The binder covers a stretch near the C-terminus of a SinR-like protein from Hyphomicrobium: a strand, the helix that follows it, and the loops at either end. It is a 73-residue minibinder that lays its own first strand alongside the target's.

Target sequence (possibly one domain of the protein): MAHYAISFEVRDLRHSPHIRTKLEGMGAVRLLEALWVLTSPKSAPQIRDELQKMIDLDDSLAVIELKAGSYWSCLRAKHAGVMWLKRSIAY

Starting binder: MSERMTYDEAIDLVFEIADEHGADEVLFDSDNKPGEESAVEIAYVKLSPNRVLKIILQGKNGMYTVVRIEEEQ

The two are predicted to dock like this:
Amino acid sequence: MAHYAISFEVRDLRHSPHIRTKLEGMGAVRLLEALWVLTSPKSAPQIRDELQKMIDLDDSLAVIELKAGSYWSCLRAKHAGVMWLKRSIAY
Amino acid sequence: MSERMTYDEAIDLVFEIADEHGADEVLFDSDNKPGEESAVEIAYVKLSPNRVLKIILQGKNGMYTVVRIEEEQ
Repeated sequence: MAHYAISFEVRDLRHSPHIRTKLEGMGAVRLLEALWVLTSPKSAPQIRDELQKMIDLDDSLAVIELKAGSYWSCLRAKHAGVMWLKRSIAY
Repeated sequence: MSERMTYDEAIDLVFEIADEHGADEVLFDSDNKPGEESAVEIAYVKLSPNRVLKIILQGKNGMYTVVRIEEEQ
């Protein structure tokens, strides 16, 4: 199992629900409006390829693996994402 | 004298306060820090676009207390 931070930028906000629904279905939780965190057995390219189906050519997506023990700090972040960080990226 | 709580109990208290005020959203200032030192967590309970209740939690050795509750506009 690996831990990921996932962020996207969509030009047409009407398309944003599709990627959010997909992320929720994968078990991701939101840390910020466009920053999600996920634990998955899949690789970063595999996660990218699945999410790519939900966005247009003008949209942008990044999937970054987070290592255990990494430092993190948040200001005014969403509850579910902060809980995920505390449990998954524990010091 | 404040009651010491686990992190999960402190979060439950924050959401109880939020529910009492009909808040739309709760946001958190939080980080992970090395060592056994005290930690400060801040919950922001949004009462309206211009009103926020700040709940300041101090943690030590995994136990938290509410040290201050402030309203900001």

Structures and outcomes alike are computed, not measured, with each swap judged by how a modelled interface scores. Each step is compared with the parent, the best design so far. Swaps are always in the binder, and every residue mentioned from 69 upward is the target's.

## Step 1: F15Q + F28N + P34Y

Binder F15 and F28 both rest against target H79, F28 also pairs its backbone with R76 and A77, and P34 lies on Y71 and Y91. The combination is predicted to be tolerated, with no gain, so the parent stays. Q15 and Y34 make only glancing contact, while N28 keeps the pairing, hydrogen-bonds to H79 and touches V82. Gains and losses may cancel.

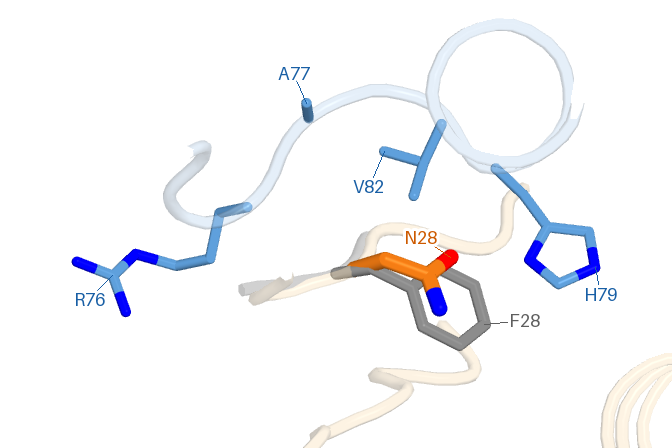
F28N beside target R76, A77, H79 and V82, with the old side chain gray, the new one orange and the target blue. Each close-up shows one of several predicted models, with close polar atoms joined by dashes; the text follows the consensus of the predictions, so the two can differ.

## Step 2: L27F + F28Y + S30P

All three sit in the binder's pairing strand: L27 against target R76 to K78, F28 by H79, and S30 backbone-bonded to C74. The variant scores far below the parent, and the model cannot place it reliably. Proline lacks the amide hydrogen used in strand pairing, making S30P a plausible but unproven culprit.

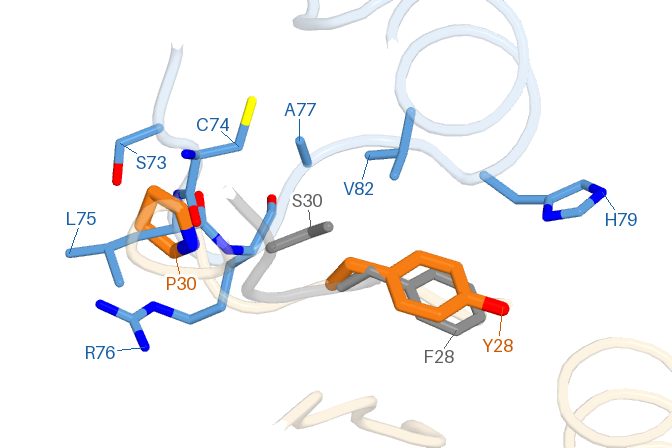
F28Y and S30P, laid onto the parent's pose, with target S73 to A77, H79 and V82.

## Step 3: R4K + F28W

R4 has no lasting contact with the target, and F28 packs against H79. This pair is predicted to strengthen binding and becomes the parent. K4 stays out of the interface, whereas W28 keeps the strand pairing, hydrogen-bonds to H79 and reaches V82 and M83. Binder V26 gains a backbone bond to H79, and I11 meets M83. The larger ring, with its NH donor, is the likely cause, though it is not tested alone.

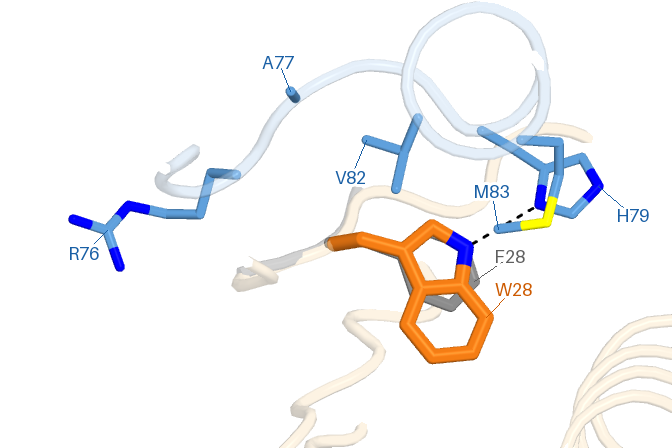
F28W with target R76, A77, H79, V82 and M83.

## Step 4: I11W + N32T

Helix residue I11 touches target M83. Loop residue N32 sits against Y71 and W72 and hydrogen-bonds to the backbone of S70, W72 and I89. The result is a poorer predicted binder. W11 adds a bond to H79, but T32 loses the side-chain bonds to the target's loops, which may cost more.

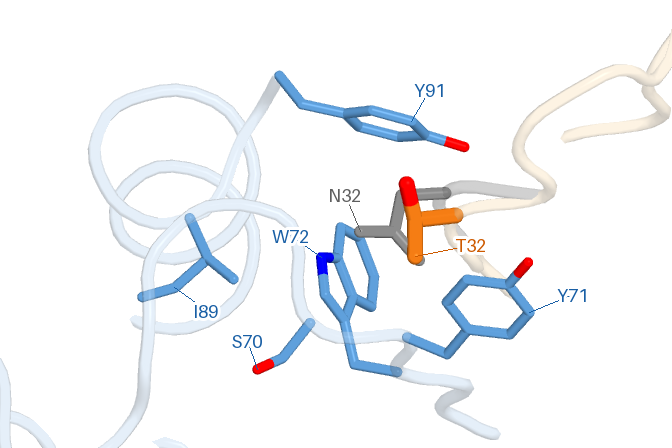
N32T among target S70, Y71, W72, I89 and Y91.

## Step 5: Y44A

Y44, on the binder's second strand, lies against target R76 and hydrogen-bonds to it. Alanine here is predicted to be highly damaging. It leaves R76 uncovered, and both the D29 salt bridge to R76 and the V26 bond to H79 disappear. The tyrosine probably holds the arginine where D29 can reach it.

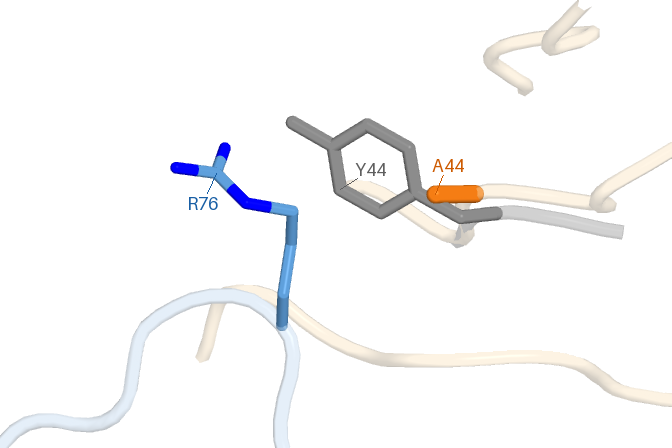
Y44A next to target R76.

## Step 6: Y44K

Lysine now replaces the same ring that covers R76. The design is expected to be a much weaker binder. K44 puts positive charge beside the arginine, and V26 and W28 lose their bonds to H79. Repulsion may contribute, but given the alanine result, losing the tyrosine could be enough.

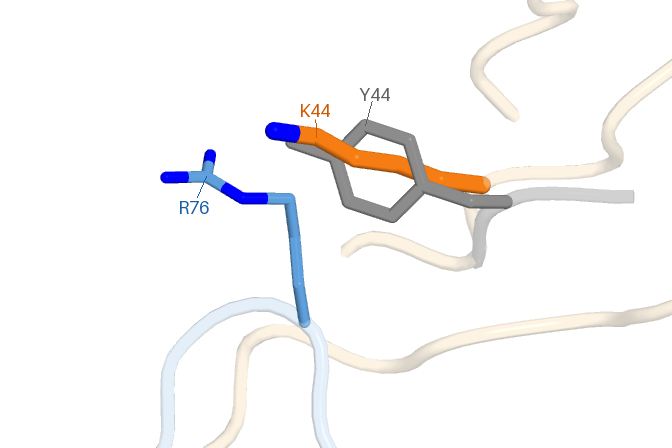
Y44K with target R76.

## Step 7: L27V

L27 lies along target R76, A77 and K78. Valine scores level with the parent and is not adopted. It keeps R76 and A77 but falls short of K78, suggesting that this contact is dispensable.

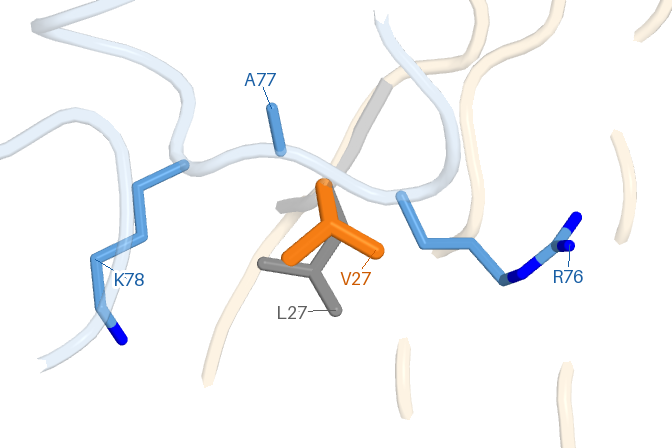
L27V alongside target R76, A77 and K78.

## Step 8: Y7R

Y7, in the binder's helix, leans on target M83 and K86. The swap leaves predicted binding about the same, and the parent stands. R7 gives up M83 and brings like charge near K86 without apparent cost, perhaps because flexible side chains can keep their charges apart.

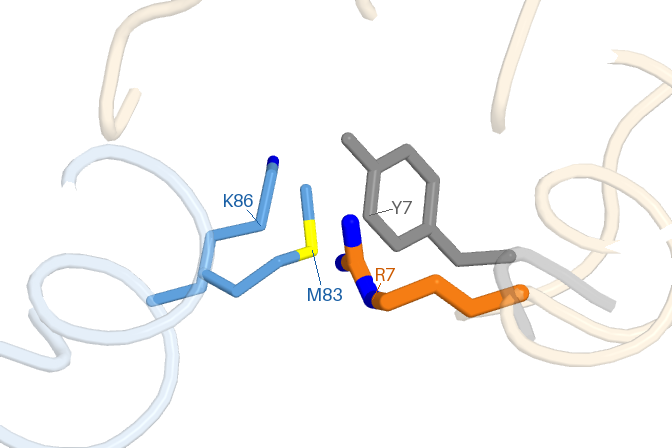
Y7R near target M83 and K86.

## Step 9: Y7Q

Glutamine takes the place of that tyrosine over M83 and K86. It is predicted to be tolerated, though not enough of a change to carry forward. Q7 only brushes K86, so this position seems to contribute little.

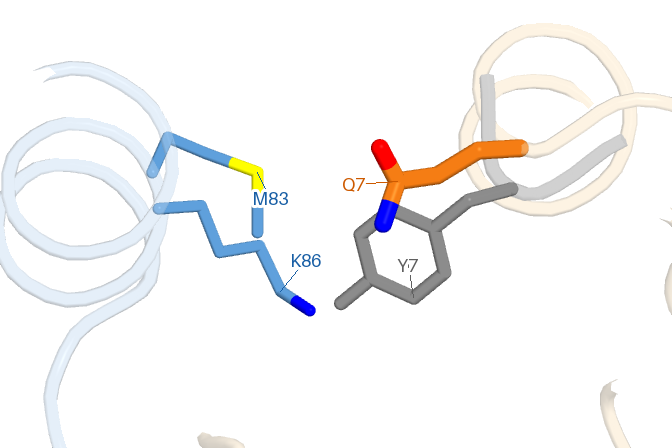
Y7Q with target M83 and K86.

## Step 10: N32R

N32 ties together the backbone of target S70, W72 and I89. Arginine is predicted to weaken binding. It keeps the main-chain pairing with W72 and reaches G69 and A90, bonding to the latter's backbone, but the original side-chain bonds are gone. A short amide apparently fits between these loops better.

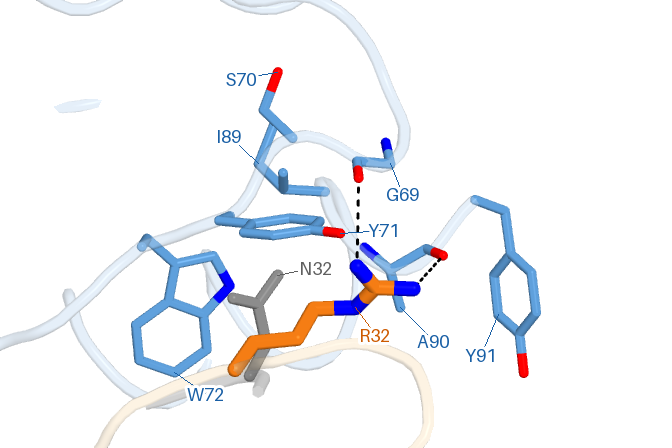
N32R amid target G69 to W72 and I89 to Y91.

## Step 11: Y7L + V26E + L27N

Y7 contacts target M83 and K86, V26 bonds to the H79 backbone, and L27 runs along R76 to K78. Together the swaps score below the parent. E26 keeps its backbone bond, L7 loses M83, N27 loses K78, and the D29 salt bridge to R76 breaks. Since the M83 and K78 contacts proved expendable earlier, the polar strand residues may be unsettling the site around R76.

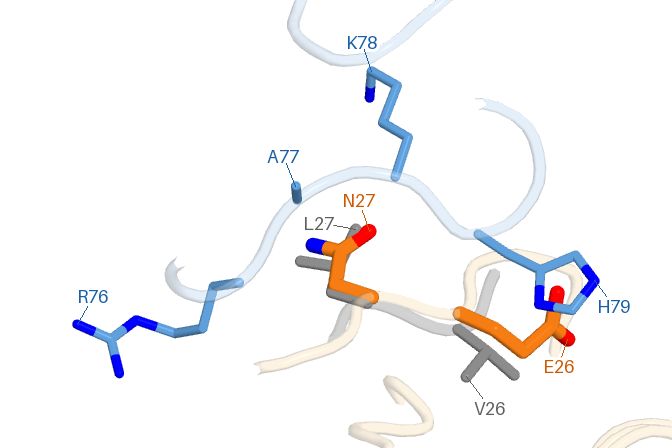
L27N and V26E with target R76 to H79.

## Step 12: I11Y + N32L + Y44D

The old residues touch target M83 (I11), the loops around W72 (N32) and R76 (Y44). This variant is expected to be a weaker binder. Y11 bonds to H79, but L32 cannot make side-chain hydrogen bonds, D44 hardly reaches R76, and D29 loses its salt bridge. Opposite charge does not seem to replace the ring, although the contacts don't explain why the drop is milder than with Y44A.

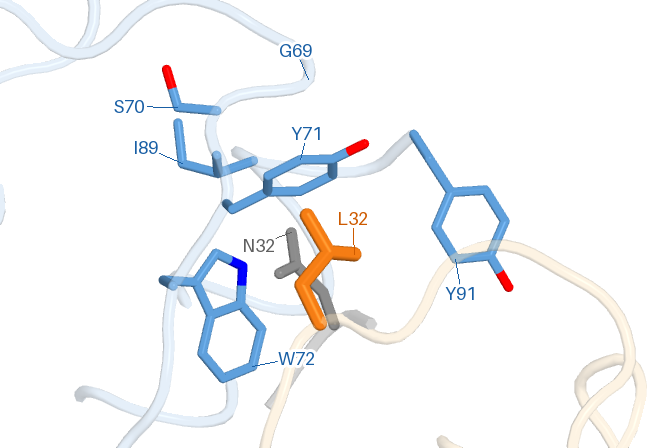
N32L with target G69 to W72, I89 and Y91.

## Step 13: F15M

F15 presses on target H79 from the binder's helix. Methionine is predicted to be advantageous and is carried forward. M15 still touches H79, while D31 gains a backbone bond to K86 and Y7 slips off M83. A flexible side chain may settle around the histidine more easily than a rigid ring.

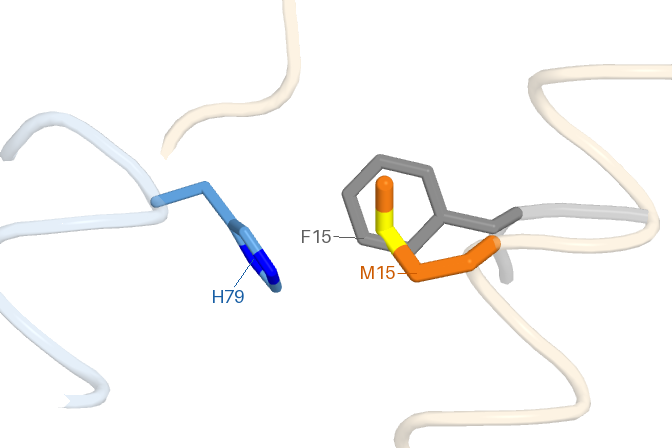
F15M against target H79.

## Step 14: L27I + G35M

L27 spans target R76 to K78, and G35 grazes Y91. The pair scores about the same as the parent, which is kept. I27, like valine, holds only R76 and A77, and M35 finds no stable partner. Again the reach to K78 looks optional.

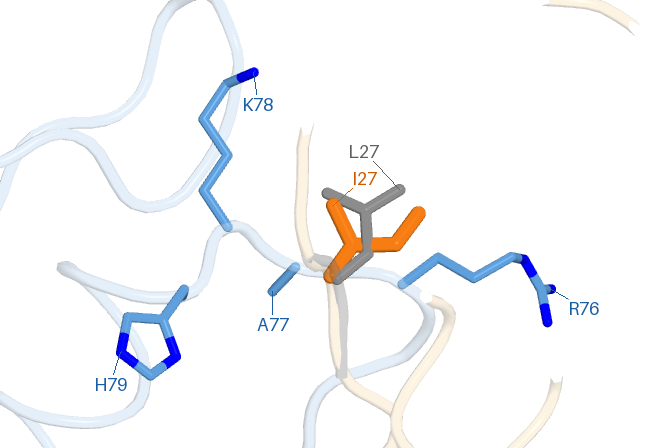
L27I beside target R76 to H79.

## Step 15: W28F + P34H + E41S

W28 covers target H79, V82 and M83, P34 rests on Y71 and Y91, and E41 forms a salt bridge with K86. Predicted binding weakens sharply. H34 keeps both tyrosine contacts, but F28 loses M83 and the H79 hydrogen bond, V26 loses its bond to H79, and S41 drops the salt bridge. Undoing the tryptophan and removing the charge probably both hurt.

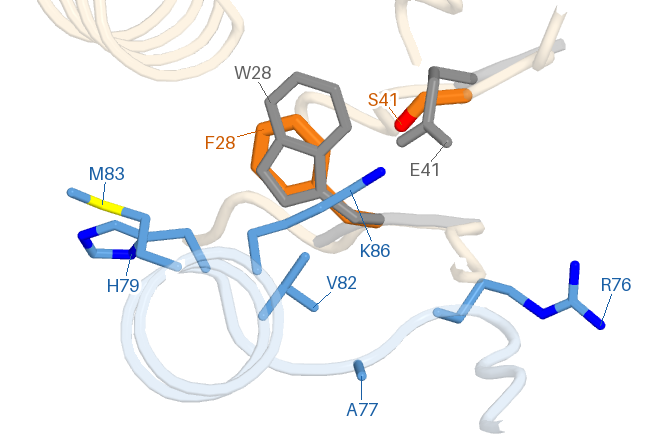
W28F and E41S with target R76, A77, H79, V82, M83 and K86.

## Step 16: M1G + I11V + V52T

Of these, only I11 has a steady target contact, with M83. The variant scores above the parent and replaces it. V11 still touches M83, and G1 and T52 stay off the interface. The contacts don't explain the gain, and no single swap can be credited.

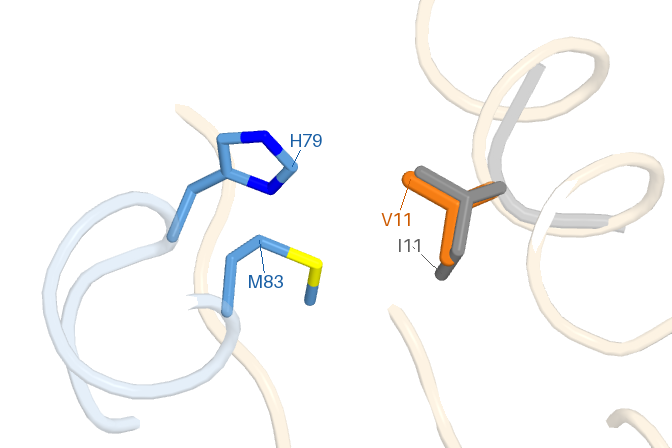
I11V near target H79 and M83.

## Step 17: D29A + N32V

D29 touches target L75 and holds R76 by both a salt bridge and a bond to its backbone, while N32 anchors the loops. The pair is a far poorer predicted binder. A29 retains only L75, Y44 loses its bond to R76, and V32 lacks the asparagine's side-chain bonds. Two polar anchors go at once, which likely explains the size of the drop.

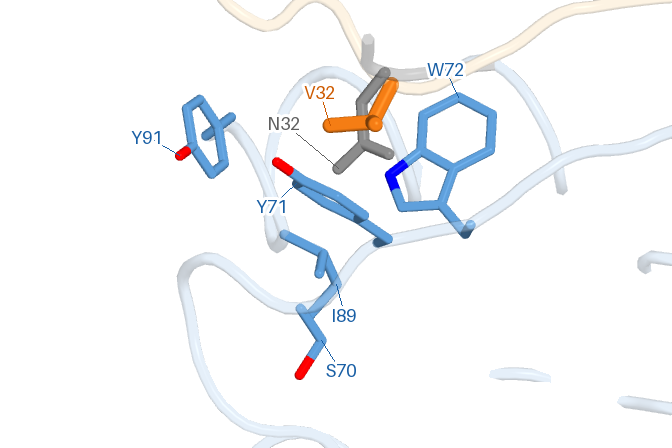
N32V with target S70, Y71, W72, I89 and Y91.

## Step 18: M15Q + L27F + D29E

M15 sits on target H79, L27 follows R76 to K78, and D29 grips R76. These swaps are predicted to be severely damaging. F27 keeps the leucine's contacts and Q15 barely meets H79. E29, despite its charge, loses both links to R76, and the Y44 hydrogen bond goes too. Aspartate's shorter length probably matters, though the other swaps may share the blame.

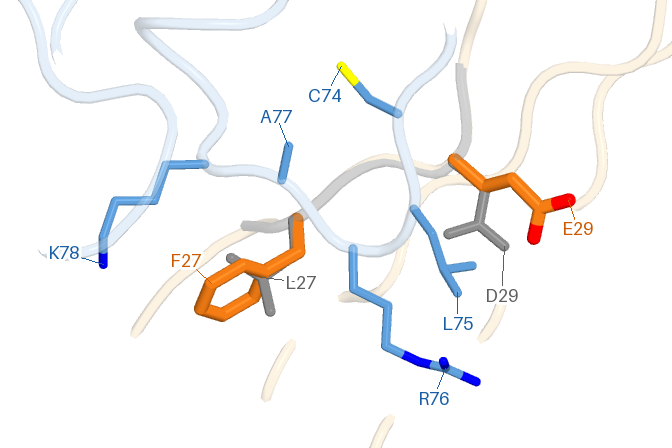
L27F and D29E along target C74 to K78.

## Step 19: Y7F + V11I + M15F

These helix residues face target M83 and K86 (Y7), M83 (V11) and H79 (M15). The variant scores below the parent. Each keeps its partners, but D31 loses the backbone bond to K86 that arrived with M15. Reversing swaps from two earlier gains is the likely cause.

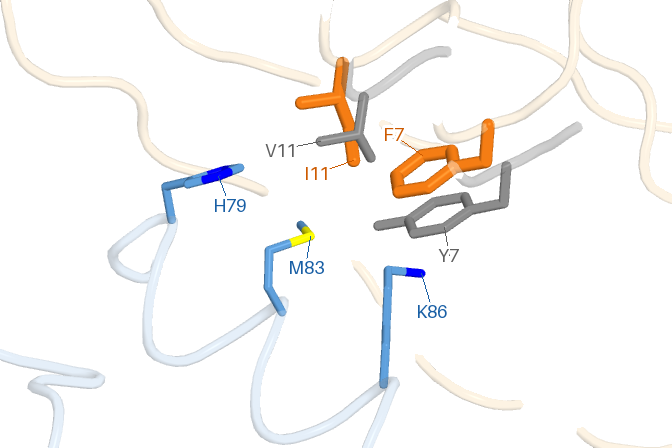
Y7F and V11I facing target H79, M83 and K86.

## What the target wants

The best design is that of step 16, carrying M1G + R4K + I11V + F15M + F28W + V52T. It scores far above the start, with a confidently modelled interface.

Final binder: GSEKMTYDEAVDLVMEIADEHGADEVLWDSDNKPGEESAVEIAYVKLSPNRTLKIILQGKNGMYTVVRIEEEQ

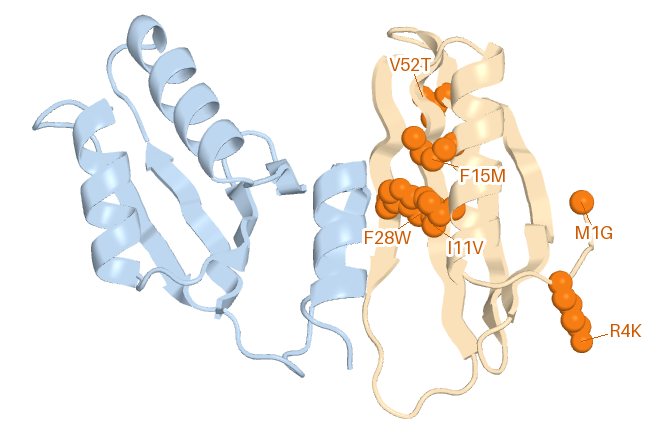
The final complex, with the target pale blue, the binder pale orange and side chains that differ from the start as orange spheres.

The predictions favor an unbroken binder strand pairing with the target from W72 to H79. Target R76 appears to need both a short acid at binder position 29 and tyrosine at 44. The patch of H79, V82 and M83 suits tryptophan at 28, with methionine at 15 and a modest hydrophobic residue at 11. Asparagine at 32 is preferred for bonding to the loop backbone, and E41 is worth keeping opposite K86, although it is never tested alone.

Position 7 accepts polar side chains, and 27 accepts leucine, valine or isoleucine. The predictions argue against removing the ring at 44, lengthening or neutralizing D29, and replacing N32. Proline in the pairing strand and phenylalanine at 27 are also suspect, on evidence from combined swaps only.